# Mutating a nanobody against a Phycisphaerae ribonuclease P protein

Target, the ribonuclease P protein component from Phycisphaerae: MLFSRKARLTSKDDFARMFSEGTRKKSGPLLVYRRENELDRARLGLSVPKRVGNAVVRNLIKRRCREAFRALQHDLPGLDIMVTVRFHSPLPMESYKKLIVDGISK

Starting nanobody (VHH): QVQLQESGGGLVQAGGSLRLSCVASGRIADFIDMVWFRQAPGKERKFVAAIFDDMPVYAESVKGRFTISRDNAKNTVHLQMNSLKPEDTAVYYCHSVDADTFGEYWGKGTQVTVSS

Computed backbone of the complex, before any changes:
């Protein structure tokens, strides 16, 4: 399933607002940034650095995080969410779902 | 352990320029981000500029006047500050997050004073 452009957080202005107004929380191998947006939908930005693994590993992590977000987005308020990861073995989609929920909680 | 050290602050007249540097004791490529914050007297620390995943981003108040850049060979991040205003007067802090531990590091700060 393609990850919608409307669900992506990629604008420089959105990242700047994240650093100005947002919060950041560790959640296992994730670092999760969140900021309330003025939309009626959540958006996801995702960074999986090259140091995490080869392209196969990184694309697997990206796919599972996007699937986790898609499963969550109907239950989320208007949040901009940015996720980056440190080195780790890829987890099941359900684990990323739980980690993202933890990372955006107060 | 990682240490961050700022330099390049000072007194400058409005309209002038300064170049801040932040030198890291570890490799900068091992950090998730490198962020400049500033704190004016009696106010909270505010975001100025960052390099996140090789992308420079700026607070609206400095966009077009400040430029952030990275020199991996020297383990240094720079903040070029042009067209300085009295409102830019603050202690400027370098901040980063370690890519392996997610540990947070702050420099000790460098004073920038812009006279009218």
């Amino acid at each position: 399933m393609l990850f919608s452009r409307k669900a992506r957080l990629t604008s420089k202005d959105d990242f700047a607002r994240m650093f100005s107004e947002g919060t950041r929380k560790k959640s296992g191998p994730l670092l999760v940034y969140r900021r309330e947006n003025e939309l009626d939908r959540a958006r996801l930005g995702l960074s999986v650095p090259k140091r995490v693994g080869n392209a196969v590993v990184r694309n697997l992590i990206k796919r599972r995080c996007r699937e986790a977000f898609r499963a969550l987005q109907h239950d989320l308020p208007g949040l901009d969410i940015m996720v980056t990861v440190r080195f780790h073995s890829p987890l099941p989609m359900e684990s990323y779902k739980k980690l993202i929920v933890d990372g955006i909680s107060k | 352990q990682v240490q961050l050290q700022e330099s390049g602050g000072g007194l400058v007249q409005a309209g002038g320029s300064l170049r801040l540097s932040c030198v890291a004791s570890g490799r900068i490529a091992d950090f998730i981000d490198m962020v400049w914050f500033r704190q004016a007297p009696g106010k909270e620390r505010k975001f100025v500029a960052a390099i996140f995943d090789d992308m420079p981003v700026y607070a609206e108040s400095v966009k077009g006047r400040f430029t952030i850049s990275r020199d991996n060979a020297k383990n240094t991040v720079h903040l070029q500050m042009n067209s300085l205003k009295p409102e830019d007067t603050a202690v400027y802090y370098c901040h980063s997050v370690d890519a392996d531990t997610f540990g947070e590091y702050w420099g000790k700060g460098t004073q920038v004073t812009v006279s009218s």

The site combined a helical stretch of the target, including Lys12, Asp13, Phe15, Ala16 and Phe19, with strands carrying Arg24, Lys26, Leu30, Leu31, Tyr33, Ser47, Met82, Thr84 and Val85. Target loops added Pro29, Pro49 and Arg86. The nanobody reached it with its three CDR loops and part of its framework.

All complexes here were modelled, and all binding outcomes were predicted from those models, not measured. Each step mutated the baseline, meaning the best nanobody so far, and was compared with it. Numbering runs sequentially along each chain and follows no antibody scheme.

## Step 1: Ala50 to Phe

Ala50, in CDR2, rested its methyl group against target Phe19. Changing it to Phe was predicted to impair binding severely. The complex could not be modelled with confidence, so there were no reliable new contacts to read. The space beside Phe19 may have been too tight for a ring.

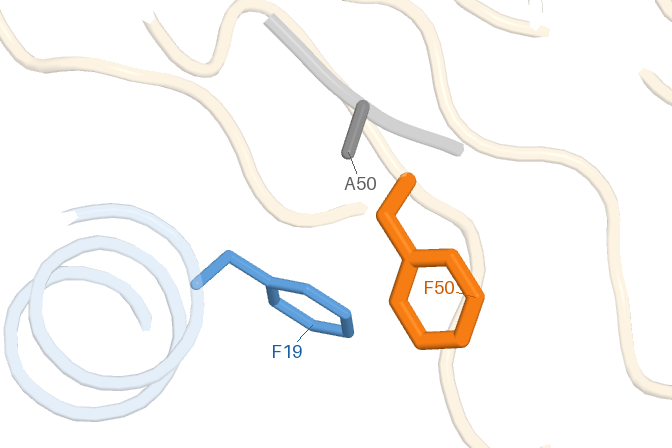
Ala50 to Phe beside target Phe19, with the old side chain in gray, the new one in orange and target residues in blue. Dashes in these pictures mark polar contacts in a single prediction; some don't hold up in repeat predictions, and the text doesn't count them.

## Step 2: Ala50 to Tyr

The same alanine, against target Phe19, became Tyr. A large reduction in affinity was expected, and again no dependable binding arrangement emerged. Tyr and Phe share a bulky ring, which pointed to size as the problem. The starting sequence remained the baseline.

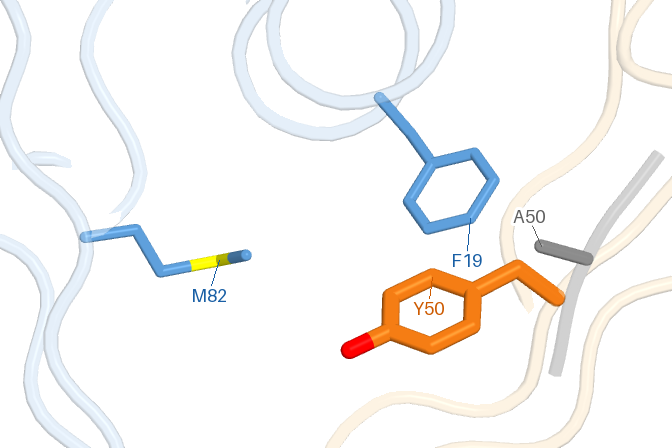
Ala50 to Tyr, with target Phe19 and Met82.

## Step 3: Phe52 to Asp

Phe52, also in CDR2, lay against target Phe19 and Met82. Asp here was predicted to impair binding greatly.

It only grazed target Ser47. Binder Val35 lost its contact with target Phe19, and Val57 with target Lys12. Binder Asp30 gained a salt bridge to target Arg51, while binder Glu60 approached the similarly negative target Asp13. A short, charged side chain probably could not substitute for a ring in this greasy patch.

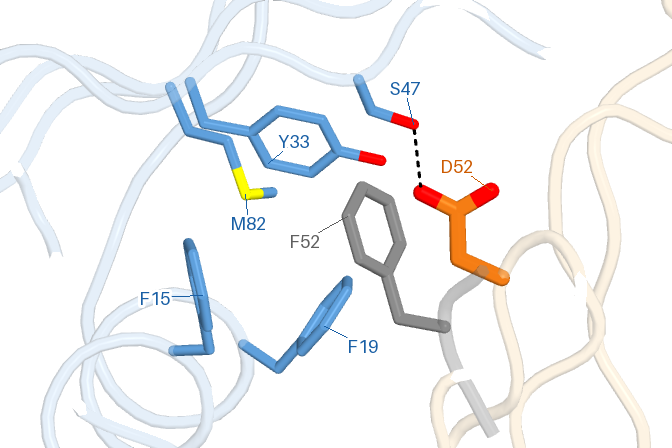
Phe52 to Asp, with target Phe15, Phe19, Tyr33, Ser47 and Met82.

## Step 4: Val97 to Trp and Phe102 to Asp

In CDR3, Val97 brushed target Arg24 and Leu31, while Phe102 nestled among target Lys26, Pro29, Leu30, Leu31, Val85 and Arg86. Making them Trp and Asp, respectively, was expected to reduce affinity sharply.

The nanobody shifted on the target. Trp97 packed against target Leu31 and binder Ala99 reached target Arg86, but Asp102 touched only target Lys26. Emptying the Phe102 pocket was a plausible cause, though the bulk of Trp could also have contributed.

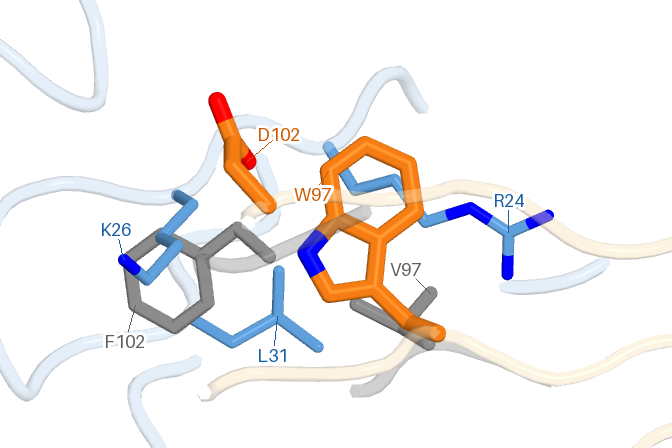
Val97 to Trp and Phe102 to Asp near target Arg24, Lys26 and Leu31, with the old binder overlaid on the new pose.

## Step 5: Val97 to Asp and Phe102 to Ile

Here Val97, at the edge of target Arg24 and Leu31, became Asp, and the pocket-filling Phe102 became Ile. The pair was predicted to impair binding heavily. The modelled arrangement was too uncertain to interpret. A charge beside Leu31, a poorly filled pocket, or both could have been responsible.

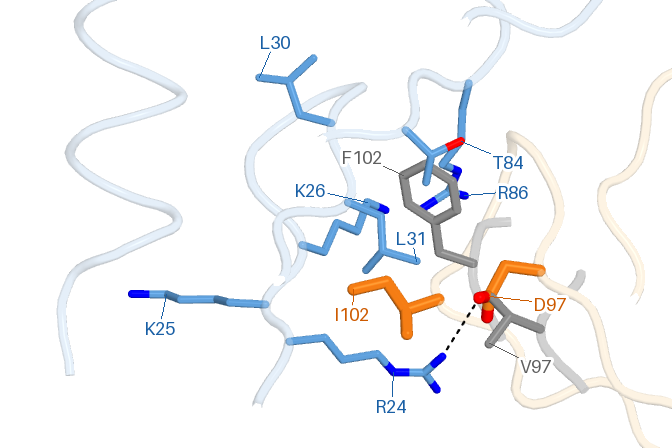
Val97 to Asp and Phe102 to Ile, with target residues including Arg24, Lys26, Leu30, Leu31 and Arg86.

## Step 6: Phe52 to Leu

Leu replaced the Phe52 ring that touched target Phe19 and Met82. This was expected to reduce affinity. Leu52 kept Phe19 and picked up target Phe15 but lost Met82, while binder Val97 settled against target Leu31. Being hydrophobic was apparently not enough, and the reach or flatness of the ring may have mattered.

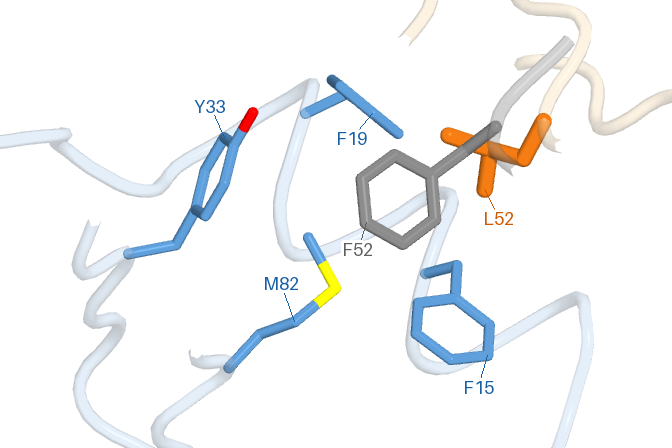
Phe52 to Leu, with target Phe15, Phe19, Tyr33 and Met82.

## Step 7: Phe52 to Asn

Phe52, the partner of target Phe19 and Met82, next became Asn. Impaired binding was predicted, and the starting sequence stayed the baseline. Asn52 made no lasting contact with the target. The penalty was milder than with the similarly sized Asp, suggesting that negative charge had added to the cost of losing the ring.

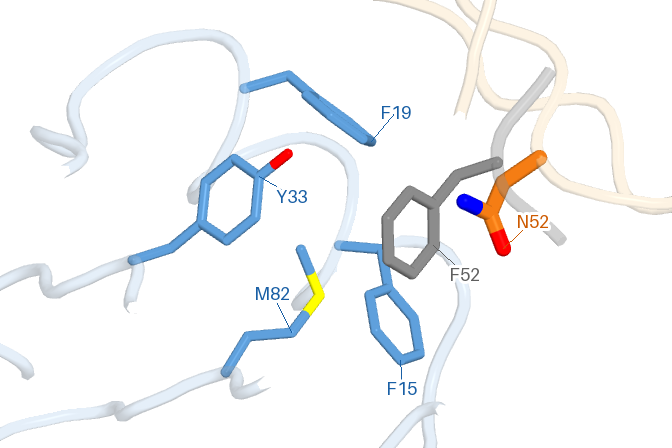
Phe52 to Asn, with target Phe15, Phe19, Tyr33 and Met82.

## Step 8: Val57 to Leu

Val57, in CDR2, sat on the target helix against Lys12, Ala16 and Phe19. Lengthening it to Leu was expected to enhance affinity, and this variant became the baseline.

Leu57 kept those partners and added target Phe15, although binder Ala50 lost its contact with target Phe19. The extra carbon probably let the side chain cover more of the helix's nonpolar face.

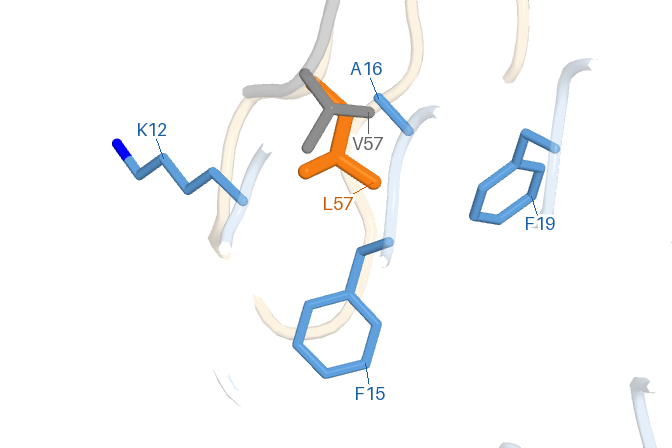
Val57 to Leu, with target Lys12, Phe15, Ala16 and Phe19.

## Step 9: Tyr58 to Arg

Tyr58, next along CDR2, had only glancing contact with target Ala16. With Arg there, predicted binding was essentially unchanged, and the mutation was not kept. Arg58 was just as peripheral, which probably explained why such different chemistry mattered so little.

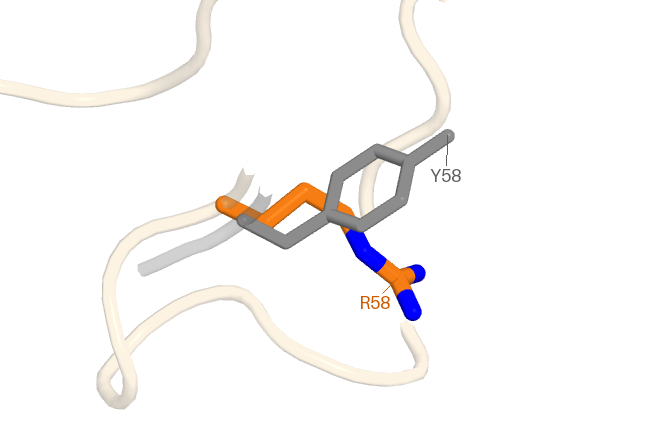
Tyr58 to Arg, with no target residue close enough to be drawn.

## Step 10: Val35 to Ile and Pro56 to Glu

In this baseline, Val35 in CDR1 only skimmed target Phe19, and Pro56 in CDR2 skimmed target Lys12. Changing them to Ile and Glu, respectively, was expected to leave affinity about the same, so neither was carried forward.

Ile35 did pack against Phe19, and Glu56 formed a salt bridge with Lys12. Surface salt bridges often yield little because water already solvates both charges, and losing proline's rigidity may have offset any gain.

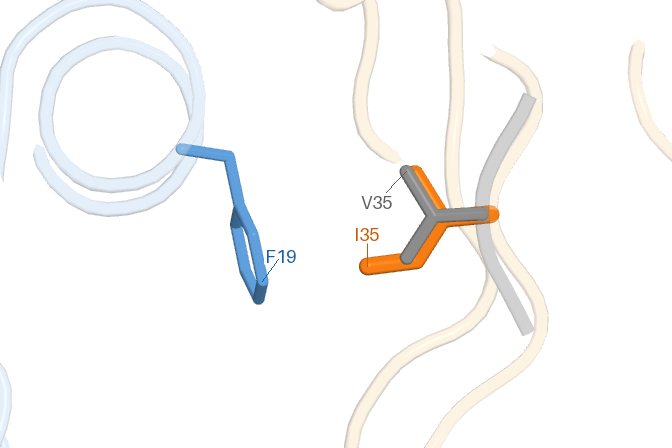
Val35 to Ile, with target Phe19.

## Step 11: Phe102 to Lys

Phe102 still filled its pocket between target Lys26, Pro29, Leu30, Leu31, Val85 and Arg86, and its backbone now hydrogen-bonded to Lys26. Mutating it alone to Lys was predicted to impair binding drastically.

Lys102 found no stable partner, the nanobody moved, and binder Leu57 lost target Ala16. A positive charge likely suited neither the pocket's nonpolar lining nor its positive rim. This single mutation suggested that Phe102 anchored the whole pose.

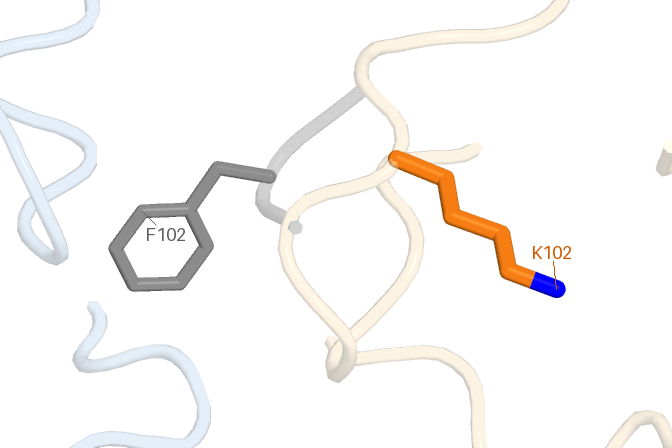
Phe102 to Lys, with the old binder overlaid on the new pose and no target residue near enough to be drawn.

## Step 12: Met34 to Glu and Val97 to Ile

Met34, in CDR1, had no consistent target contact, and Val97 lightly touched target Arg24 and Leu31. With Glu and Ile in their respective places, little change in affinity was expected, and the baseline stood.

Glu34 also stayed clear of the target, while Ile97 packed against Arg24 and Leu31. Binder Asp53 regained a hydrogen bond to target Ser47, but binder Asp33 and His95 lost their polar links to Arg24. These changes may have cancelled out.

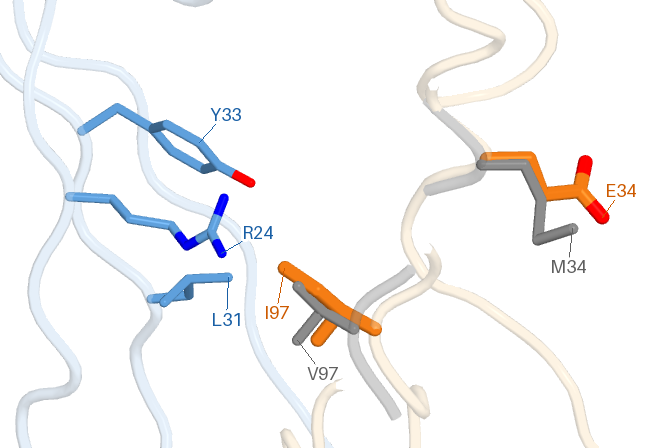
Met34 to Glu and Val97 to Ile, with target Arg24, Leu31 and Tyr33.

## Step 13: Phe52 to Ile

Phe52 now touched target Ser47 as well as Phe19 and Met82. For Ile at this position, a steep reduction in affinity was expected.

Ile52 held only Phe19. Binder Asp33 lost its salt bridge to target Arg24, and binder Phe102 its backbone hydrogen bond to target Lys26. Like Leu, Ile seemed unable to span the patch, though the contacts did not fully explain the size of the penalty.

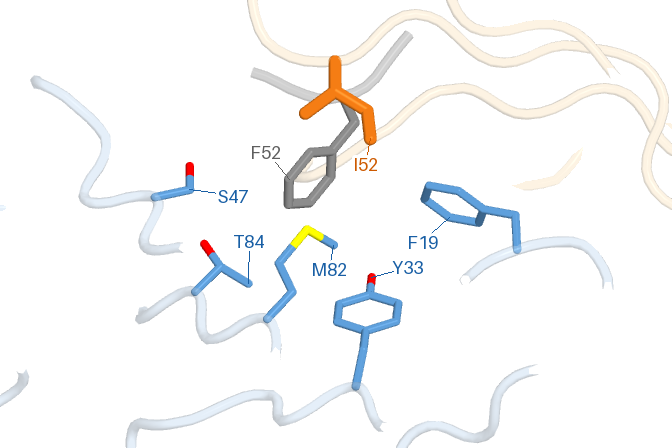
Phe52 to Ile, with target Phe19, Tyr33, Ser47, Met82 and Thr84.

## Step 14: Met55 to Gln and Phe102 to Tyr

Met55, in CDR2, lay against target Lys12 and Phe15, and Phe102 occupied the pocket by target Leu31 and Val85. Their respective mutations to Gln and Tyr were together predicted to impair binding strongly.

Gln55 retained only a faint touch on Lys12. Tyr102 hydrogen-bonded to the backbone of target Pro29 but lost Leu31, Val85 and the backbone bond to Lys26. Binder Leu57 also lost target Ala16. Both mutations added polarity at the expense of nonpolar packing, so either could have been the cause.

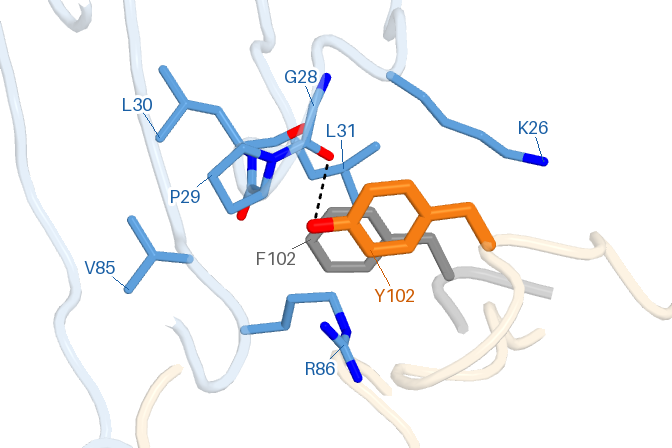
Phe102 to Tyr, with target Lys26, Gly28, Pro29, Leu30, Leu31, Val85 and Arg86.

## Step 15: Asp33 to Ser and Phe52 to Tyr

Binder Asp33, in CDR1, formed a salt bridge with target Arg24, and Phe52 touched target Phe19, Ser47 and Met82. Changing them to Ser and Tyr, respectively, was predicted to improve binding. Both joined Leu57 in the baseline.

Ser33 gave up the salt bridge and packed against Phe19. Tyr52 kept Phe19 and Met82, exchanged Ser47 for target Tyr33, and hydrogen-bonded to target Thr84. Binder Asp53 regained its bond to Ser47, while Phe102 lost its backbone bond to target Lys26. Keeping the ring while adding a hydroxyl may have helped, as may removing a charge near Phe19, but neither mutation was tested alone.

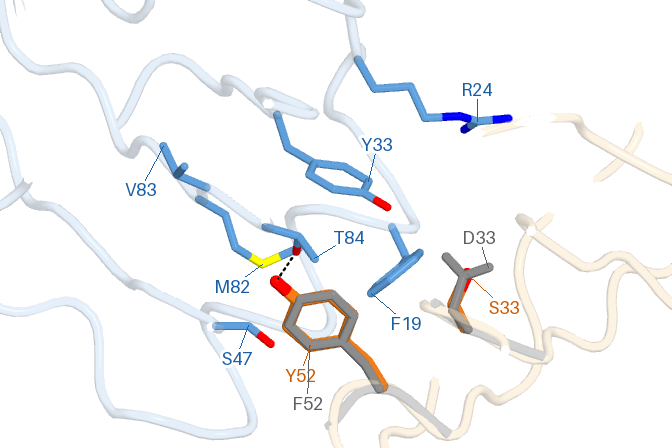
Asp33 to Ser and Phe52 to Tyr, with target residues including Phe19, Arg24, Tyr33, Met82 and Thr84.

## Step 16: Val97 to Ile

Val97, still only brushing target Arg24 and Leu31, was changed to Ile by itself. Predicted binding hardly moved, and Val was retained. Ile97 packed more fully against both residues, as in step 12, but closer contact at this spot apparently added little.

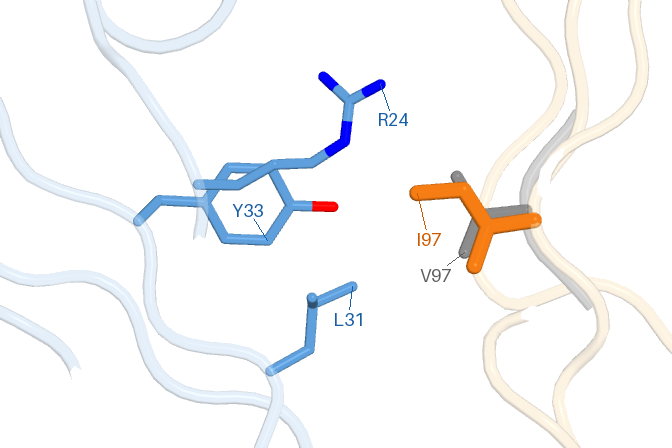
Val97 to Ile, with target Arg24, Leu31 and Tyr33.

## Step 17: Asp53 to His

Asp53, in CDR2, was hydrogen-bonded to target Ser47. His in its place was expected to enhance affinity, and it entered the baseline.

His53 packed against target Ser47, Pro49 and Thr84 and hydrogen-bonded to Thr84. An imidazole offers both a flat packing surface and polar nitrogens, which probably matched this mixed patch better than a carboxylate did.

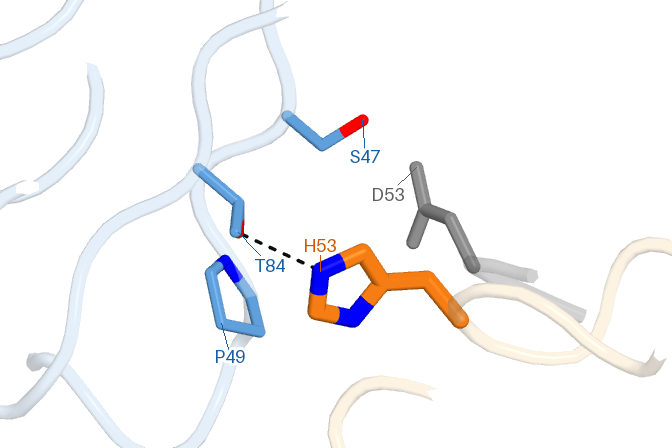
Asp53 to His, with target Ser47, Pro49 and Thr84.

## The resulting nanobody

The best design carried Asp33 to Ser, Phe52 to Tyr, Asp53 to His and Val57 to Leu. It was predicted to bind far better than the start, with a confidently modelled interface.

Its sequence: QVQLQESGGGLVQAGGSLRLSCVASGRIADFISMVWFRQAPGKERKFVAAIYHDMPLYAESVKGRFTISRDNAKNTVHLQMNSLKPEDTAVYYCHSVDADTFGEYWGKGTQVTVSS

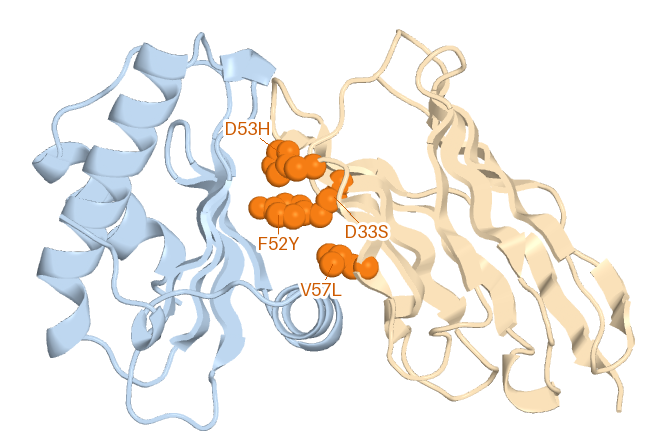
The whole final complex, with the target in pale blue, the binder in pale orange and side chains that differ from the start as orange spheres.

## What this target wants from a binder

The predictions favored nonpolar coverage of the target helix around Phe15 and Phe19. Binder Leu57 covered it better than Val, supported by Val35, framework Phe47 and Met55. Position 52 needed an aromatic ring spanning target Phe19 and Met82, either Phe or, alongside Ser33, Tyr. Next door, His53 supplied packing and a hydrogen bond at target Thr84, while the final model no longer showed Tyr52's bond to that residue.

The other anchor was binder Phe102, in the pocket lined by target Pro29, Leu30, Leu31 and Val85. Every variant that replaced it was predicted to bind much worse, though only Lys was tested alone.

Salt bridges surrounded this core in the final model: binder Glu104 with target Arg24, binder Lys63 with target Asp13, and binder Asp30 and Asp100 with target Arg51. These were never mutated, and adding or removing a bridge elsewhere was a poor guide to predicted affinity.

The predictions argued against large rings at binder position 50, aliphatic or small polar side chains at 52, and charge at 102. Arg58 and Ile97 were tolerated but brought no predicted gain.